Side-chain replacements in a minibinder against a type III secretion co-chaperone

The starting design is a 91-residue minibinder that meets its target through its first and third helices and a long loop. The target is a Parashewanella needle protein co-chaperone of the EscG/YscG/SsaH family. All structures and binding outcomes here are computational estimates, and none has been measured.

Target: MMESEDKRLLVEAAVAAGNHGLKKQAYAMIKVFPELILDEEDRKICTSVIYFALNEASKAVSELQSCNSEAAQALRVLFSGPISSQKQKEVLSNKLIAVRS

Starting binder: MSEKEFDELMSELQELVKEVMMTAAEQAVKLFSGKKPSGGKKYSIKDIFFIDKKEFERVIDILKKMLEIADNPEDKKILRALVDFFAKLFA

Predicted complex (target, then binder):
């Protein structure tokens, strides 16, 4: 009974997303990830990808903060926004590097 | 300048990834709507999200362009990791 209702809820969410937006479906998927995905880092990456697809980049980056894989690090950079606009930040960082040397 | 080109490609990549992953999320919801999660079956990210050949090629094309103009070893490392990540979703 309870498992059937959870599956019915997921089906109903999928149909509604086709007409009303993906956000509700996406959050429903995130809730079931602990039951579907064994690896904790994979769960966080999947969750982060969904947040980014929903245009919630801050949540996407936050989800990846505890992840150590090369994929998670790369996704964190991708989701954080323009890297090359960091040229101004590089100038500021060069001041900090000069202090250290 | 390569910095301006890189920034423009990064923005293009971000927008494409949003579109591709939105489509992948819709497909994942439909895929799991008829499946029972019980039975101890474990899924990896590629079992939940996948992208088709056309979407994969679009993402890889941008990443290859960025790799060609990247001067920084850290940027190249990040870009190669992204290639590997999206290759998992395609396979």
């Amino acid at each position: 009974m309870m498992e059937s209702e959870d599956k019915r809820l997921l089906v109903e969410a999928a149909v509604a997303a086709g007409n009303h937006g993906l956000k509700k479906q996406a959050y429903a998927m995130i809730k079931v990830f602990p039951e579907l995905i064994l690896d904790e880092e994979d769960r966080k990456i999947c969750t982060s990808v969904i947040y980014f697809a929903l245009n919630e980049a801050s949540k996407a980056v936050s989800e990846l903060q505890s992840c150590n894989s090369e994929a998670a690090q790369a996704l964190r950079v991708l989701f954080s926004g323009p890297i090359s606009s960091q040229k101004q930040k590089e100038v500021l960082s060069n001041k900090l590097i000069a202090v250290r040397s | 300048m390569s910095e301006k080109e890189f920034d423009e490609l990064m923005s293009e990549l971000q927008e494409l990834v949003k579109e591709v992953m939105m489509t992948a999320a819709e497909q994942a919801v439909k895929l799991f709507s008829g499946k029972k999660p019980s039975g101890g079956k474990k899924y990896s990210i590629k079992d939940i999200f996948f992208i088709d050949k056309k979407e994969f090629e679009r993402v890889i094309d941008i990443l290859k362009k960025m790799l060609e103009i990247a001067d920084n070893p850290e940027d190249k490392k990040i870009l190669r990791a992204l290639v590997d990540f999206f290759a998992k979703l395609f396979a």

Helix 1 runs past target L78, F52, L22 and M29. The loop covers target L36 to L38, C46 and I50, while helix 3 rests on target E70, A74 and L75. Each design is built on the best so far, called the baseline. Residues are the binder's unless assigned to the target.

1. Benchmarked against the baseline, the F6V and S33W design ranks lower for predicted binding. Neither original helix 1 residue holds a steady contact. W33 reaches target V11 and K77 picks up target E70, so the contacts do not explain the decline.

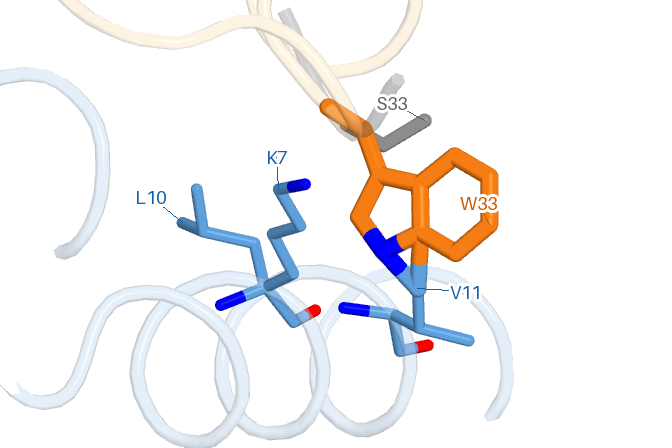
S33W near target K7, L10 and V11, with the old side chain gray, the new one orange and target residues blue. Dashes in these pictures mark polar contacts in a single prediction; the discussion ignores those that don't recur across predictions.

2. Against the target, the M10F and K42F design is predicted to outperform the baseline. M10 only grazes target L78, whereas F10 packs against target L78, P82 and L96. In the loop, F42 adds target I37 to the lysine's contact with target L38. Both rings plausibly bury more nonpolar surface, and both are carried forward.

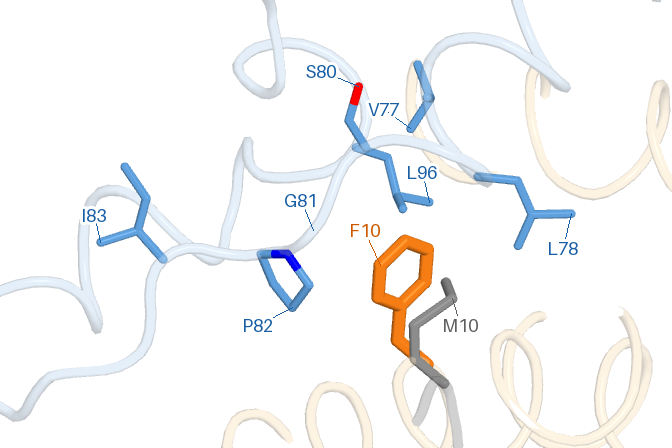
M10F beside target L78, P82 and L96.

3. It would seem that Q14R with K18D leaves predicted affinity lower. R14, like the glutamine, hydrogen-bonds to the target backbone at L78. The short D18 still touches target F52 but loses the lysine's hydrogen bond to target N55, which may be the cost.

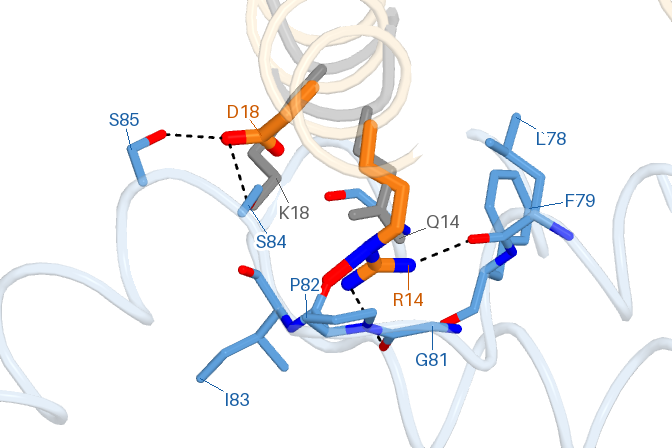
Q14R and K18D with target F52, L78 and F79.

4. V29I with F32Y leaves modelled binding essentially unchanged. I29 adds target A26 to the valine's contacts, while Y32 slips off target M29 and scarcely reaches target L36. A gain and a loss may cancel, and the baseline stands.

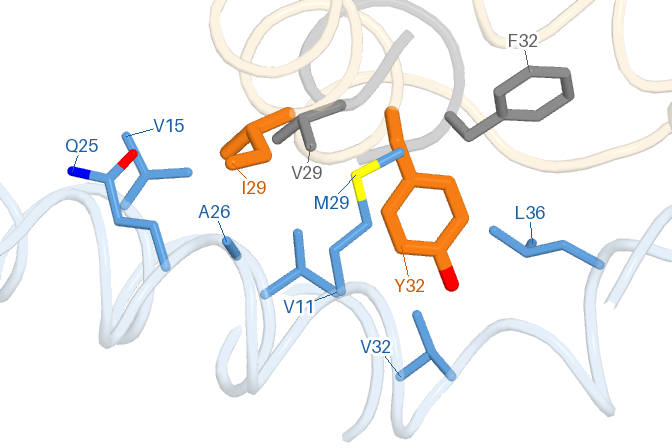
V29I and F32Y with target A26, M29 and L36.

5. For the binder carrying D7E and L13R, predicted association is strongly disfavored relative to the baseline. No reliable pose emerges. D7 has no steady contact to lose, but L13 packs on target L78, so a charge against this nonpolar patch is the likelier cause.

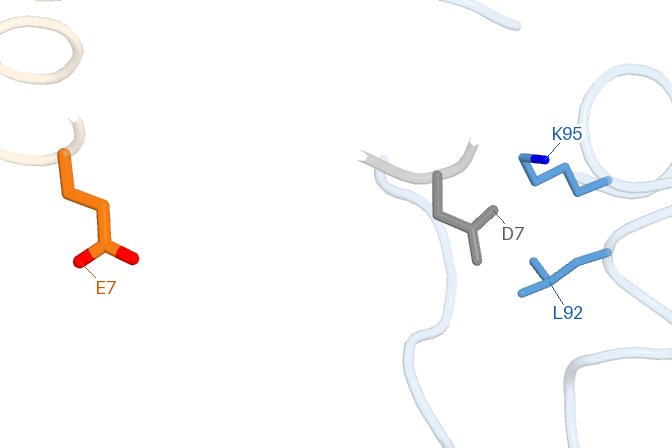
D7E overlaid on the baseline pose, near target L92 and K95.

6. Compared with the baseline, the F42M and L82V design ranks far lower for predicted binding. Its placement is uncertain. F42 covers target I37 and L38 in the baseline, and L82 of helix 3 spans target A74, L75 and L78. Valine may be too short there, though the replacements cannot be separated.

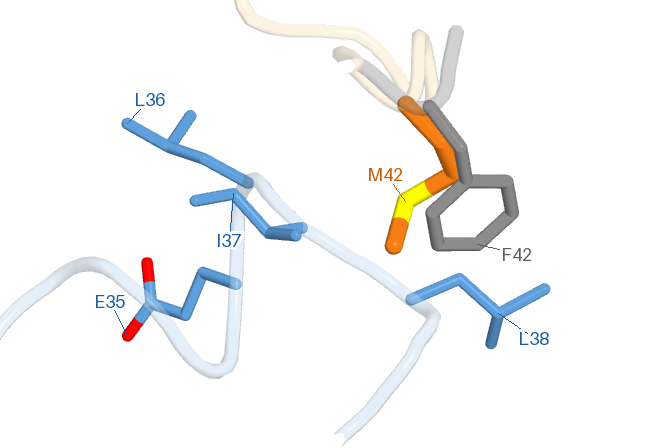
F42M near target I37 and L38.

7. The P37V and E74D design is predicted to perform on par with the baseline. Valine takes over the loop proline's packing on target L36, and shortening E74 in helix 3 gives up an apparently dispensable contact with target I97. Neither is retained.

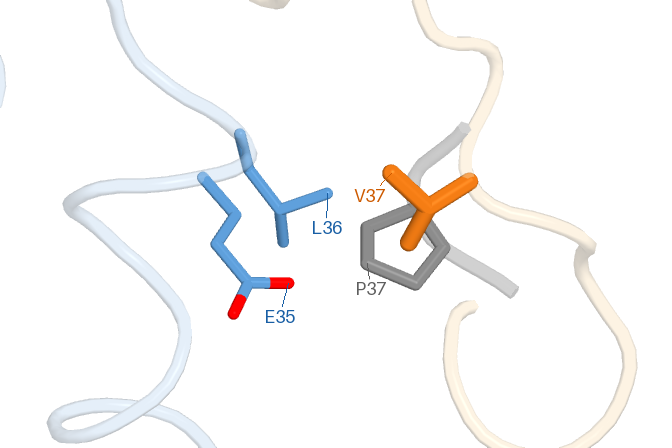
P37V beside target E35 and L36.

8. D7N with M21E appears to leave computed affinity much lower. Position 7 stays free of steady contacts. E21 still meets target V49, but the binder shifts, probably because a carboxylate is costly to bury where methionine lay against a nonpolar side chain.

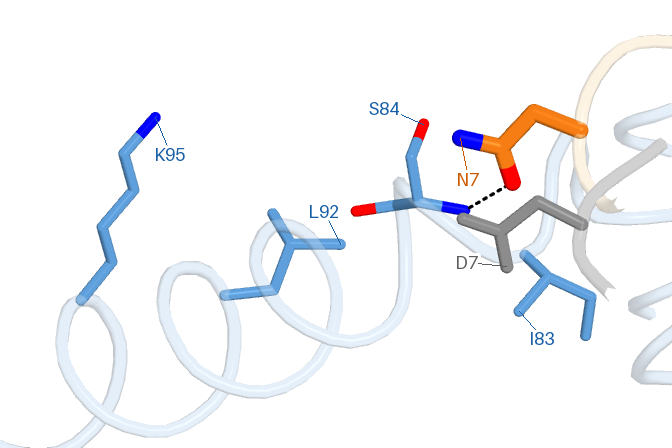
D7N near target I83, S84, L92 and K95.

9. L13Y with F49L greatly weakens predicted binding. The pose cannot be trusted. In the baseline, L13 touches target L78 and the loop's F49 lies across target C46, V49 and I50. Tyrosine may crowd the first site, or leucine may underfill the second.

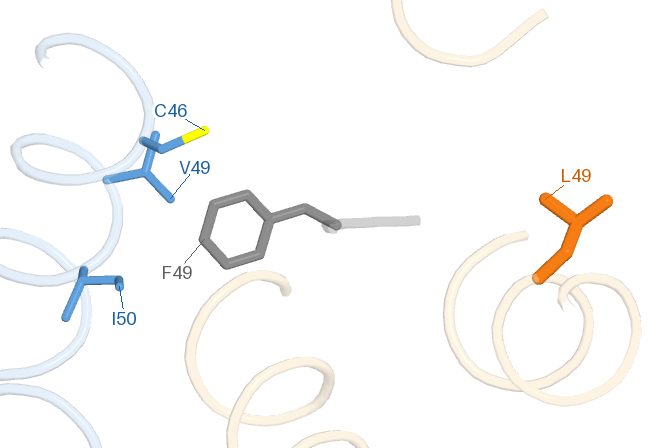
F49L overlaid on the baseline pose, with target C46, V49 and I50.

10. With F32I and F49E, modelled association is heavily disfavored. The binder moves, and I32 trades the ring's packing on target M29 and L36 for a glancing touch on target V32. E49 holds no steady contact, consistent with a charge being excluded from the hydrophobic site that F49 fills.

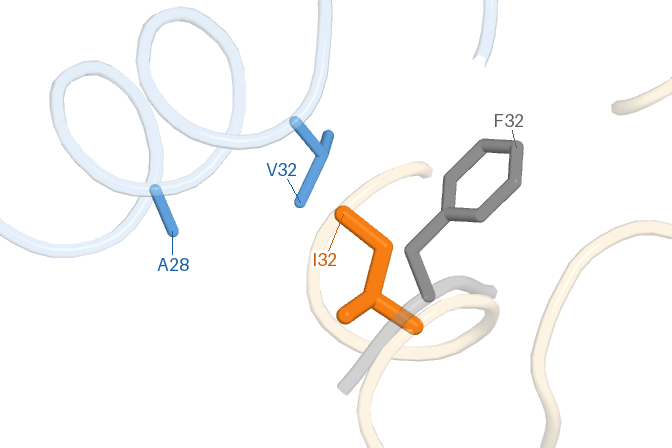
F32I near target A28 and V32, with the old binder overlaid on the new pose.

11. Set against the baseline, the K18Q and M22K design ranks higher for predicted binding. Q18 keeps the hydrogen bond to target N55 and adds one to the backbone of target F52. K22 gives up the methionine's packing on target A53 and L54, but stays on target L22 and hydrogen-bonds to target N19. V29 also gains target L22 and A26. This stretch of helix 1 seems to suit long side chains with polar tips, and both replacements join the baseline.

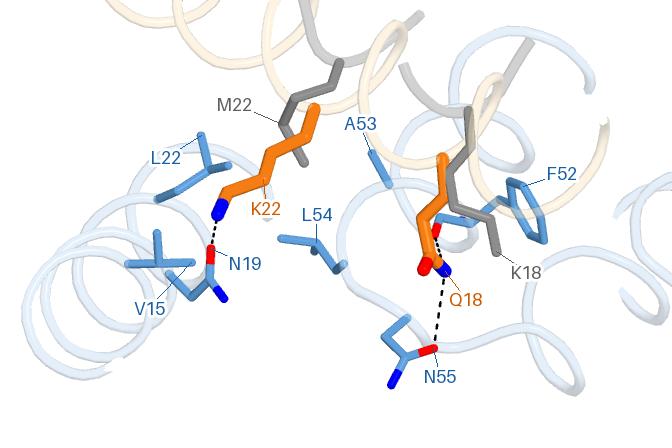
K18Q and M22K with target N19, L22, F52 and N55.

12. The F32K and F49V design is expected to perform far worse than this new baseline. K32 still lies along target M29 and L36, though it brings a charge to a nonpolar surface. V49 reaches only target V49, leaving target C46 and I50, which again suggests that this site needs a large ring.

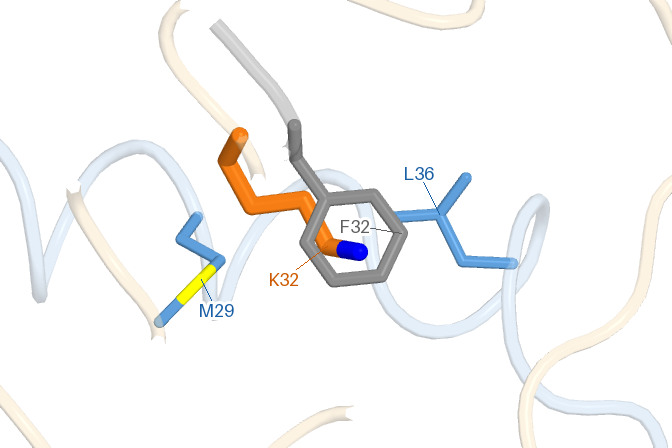
F32K against target M29 and L36.

13. It would seem that V17P with F32Y leaves predicted affinity far lower. No dependable pose is found. V17 normally sits between target F52 and L78, and F32 on target M29 and L36. Since F32Y is tolerated in design 4, the likelier culprit is proline, which disrupts helical hydrogen bonding.

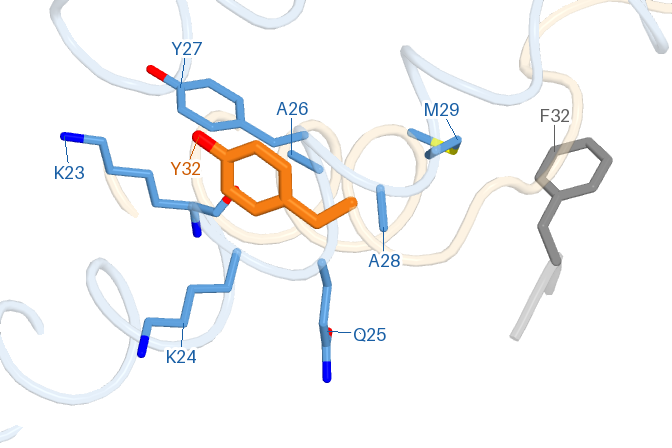
F32Y overlaid on the baseline pose, near target Q25, A26 and M29.

14. K41E with K54E leaves computed binding about the same. The loop's K41 only brushes target L36, and neither K54 in helix 2 nor either glutamate makes a steady contact. These charge reversals probably lie too far out to matter, and the baseline is kept.

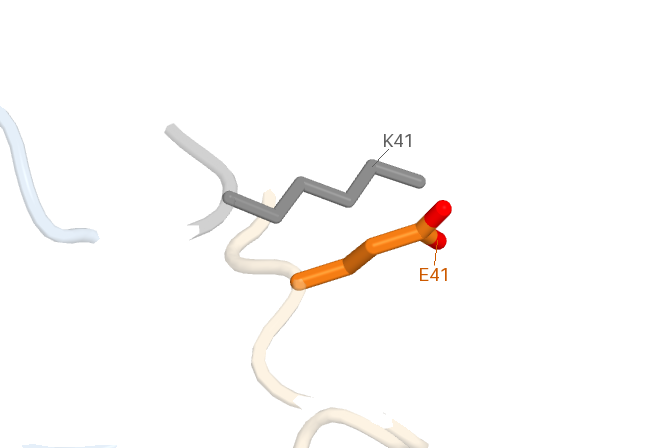
K41E, with no target residue close enough to be drawn.

15. For the binder carrying F10M and I45K, association is predicted to be less favorable than for the baseline. Methionine loses the ring's packing on target V77 and hardly touches target L78. K45 keeps the isoleucine's contacts with target D42, I45 and C46 and forms a salt bridge to that aspartate. Any benefit from the bridge apparently fails to offset the lost ring or the partial burial of lysine.

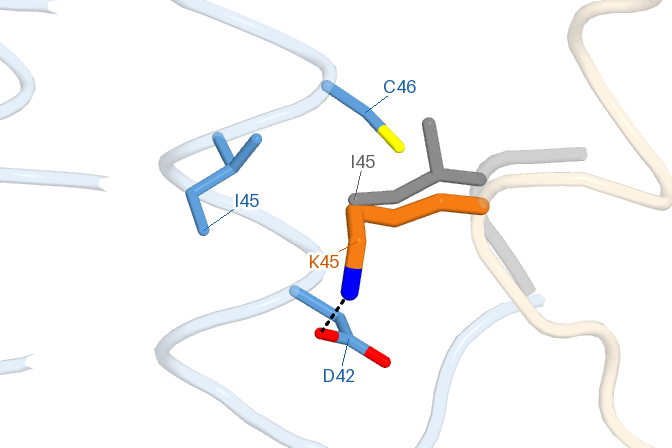
I45K with target D42, I45 and C46.

16. Benchmarked against the baseline, the F32V and F42K design ranks lower for predicted binding. V32 still touches target M29 and L36, and K42 target L38, but V29 loses target L22 and A26. Both replacements probably bury less nonpolar surface than the rings do.

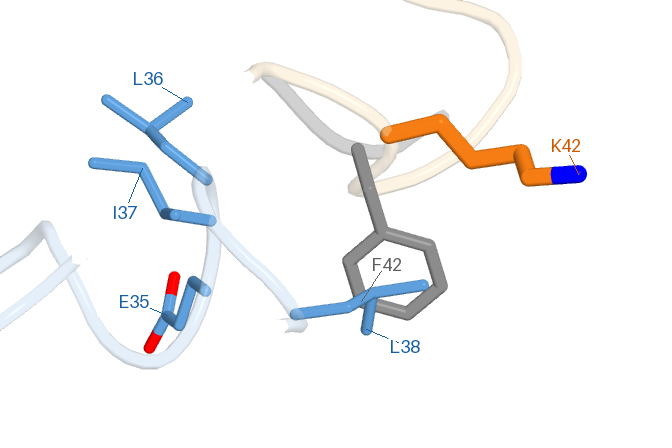
F42K near target I37 and L38.

17. The V17A and I45V design performs on par with the baseline in the predictions. A17 keeps target L78 but loses target F52, while V45 preserves the isoleucine's contacts. The binder shifts and M21 reaches target F52 and F79, perhaps compensating. Neither replacement is adopted.

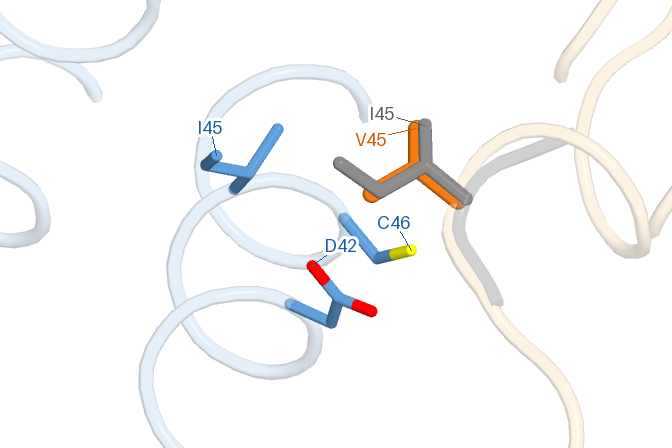
I45V with target D42, I45 and C46, the old binder overlaid on the new pose.

18. F10Y with K77L appears to leave modelled affinity lower. Y10 hydrogen-bonds to the backbone of target V77, L78 and G81, but no longer packs on target V77. In helix 3, L77 loses the lysine's contact with target E70. Either burying the hydroxyl or removing a positive charge beside that glutamate could be responsible.

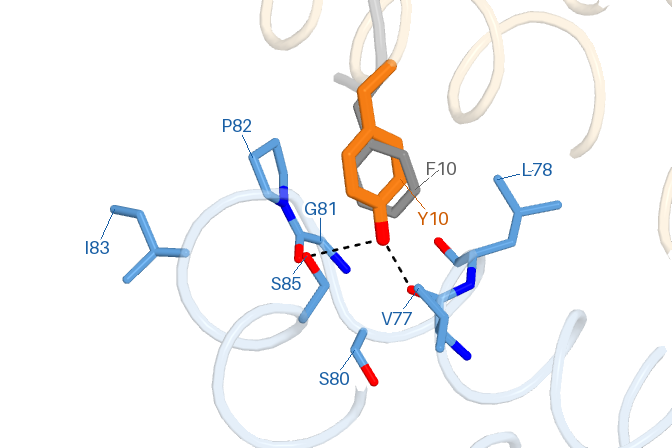
F10Y with target V77, L78, G81 and P82.

19. D7Q with F10I sharply weakens predicted binding. Q7 loses only marginal contacts with target I83 and S84, whereas I10 loses the ring's hold on target V77 and L78. The shorter, branched isoleucine probably cannot reach this patch.

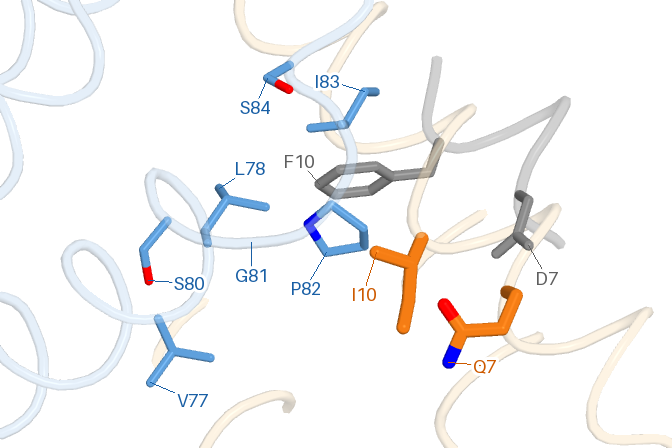
F10I and D7Q near target V77, L78, I83 and S84.

The best overall is design 11, which carries M10F, K18Q, M22K and K42F. It ranks far above the start for predicted binding, and its interface is modelled with confidence.

Final binder: MSEKEFDELFSELQELVQEVMKTAAEQAVKLFSGKKPSGGKFYSIKDIFFIDKKEFERVIDILKKMLEIADNPEDKKILRALVDFFAKLFA

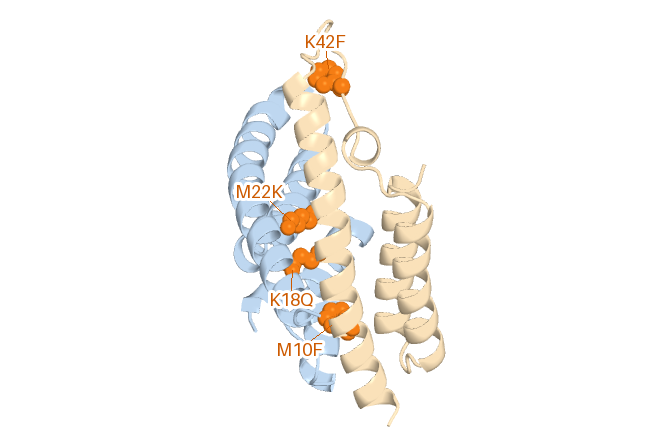
The final complex, with the target pale blue, the binder pale orange and side chains that differ from the start as orange spheres.

For this target, the predictions favor broad hydrophobic coverage, although paired replacements leave individual contributions inferred. They favor phenylalanine at binder position 10 against target V77 and L78, at 42 beside target L38, and at 49 over target C46, V49 and I50. Nonpolar residues at 13, 21, 29, 32 and 82 complete the core, while 17 and 45 appear to accept smaller ones. Alongside it, the preferred side chains are long and polar: Q14 to the backbone of target L78, Q18 to target F52 and N55, and K22 to target N19.

The predictions argue against charges at binder positions 13, 21 and 49, proline within helix 1, and smaller side chains at 10, 49 and possibly 82. A new salt bridge or hydrogen bond is no assurance of a predicted gain when packing is lost in the same design.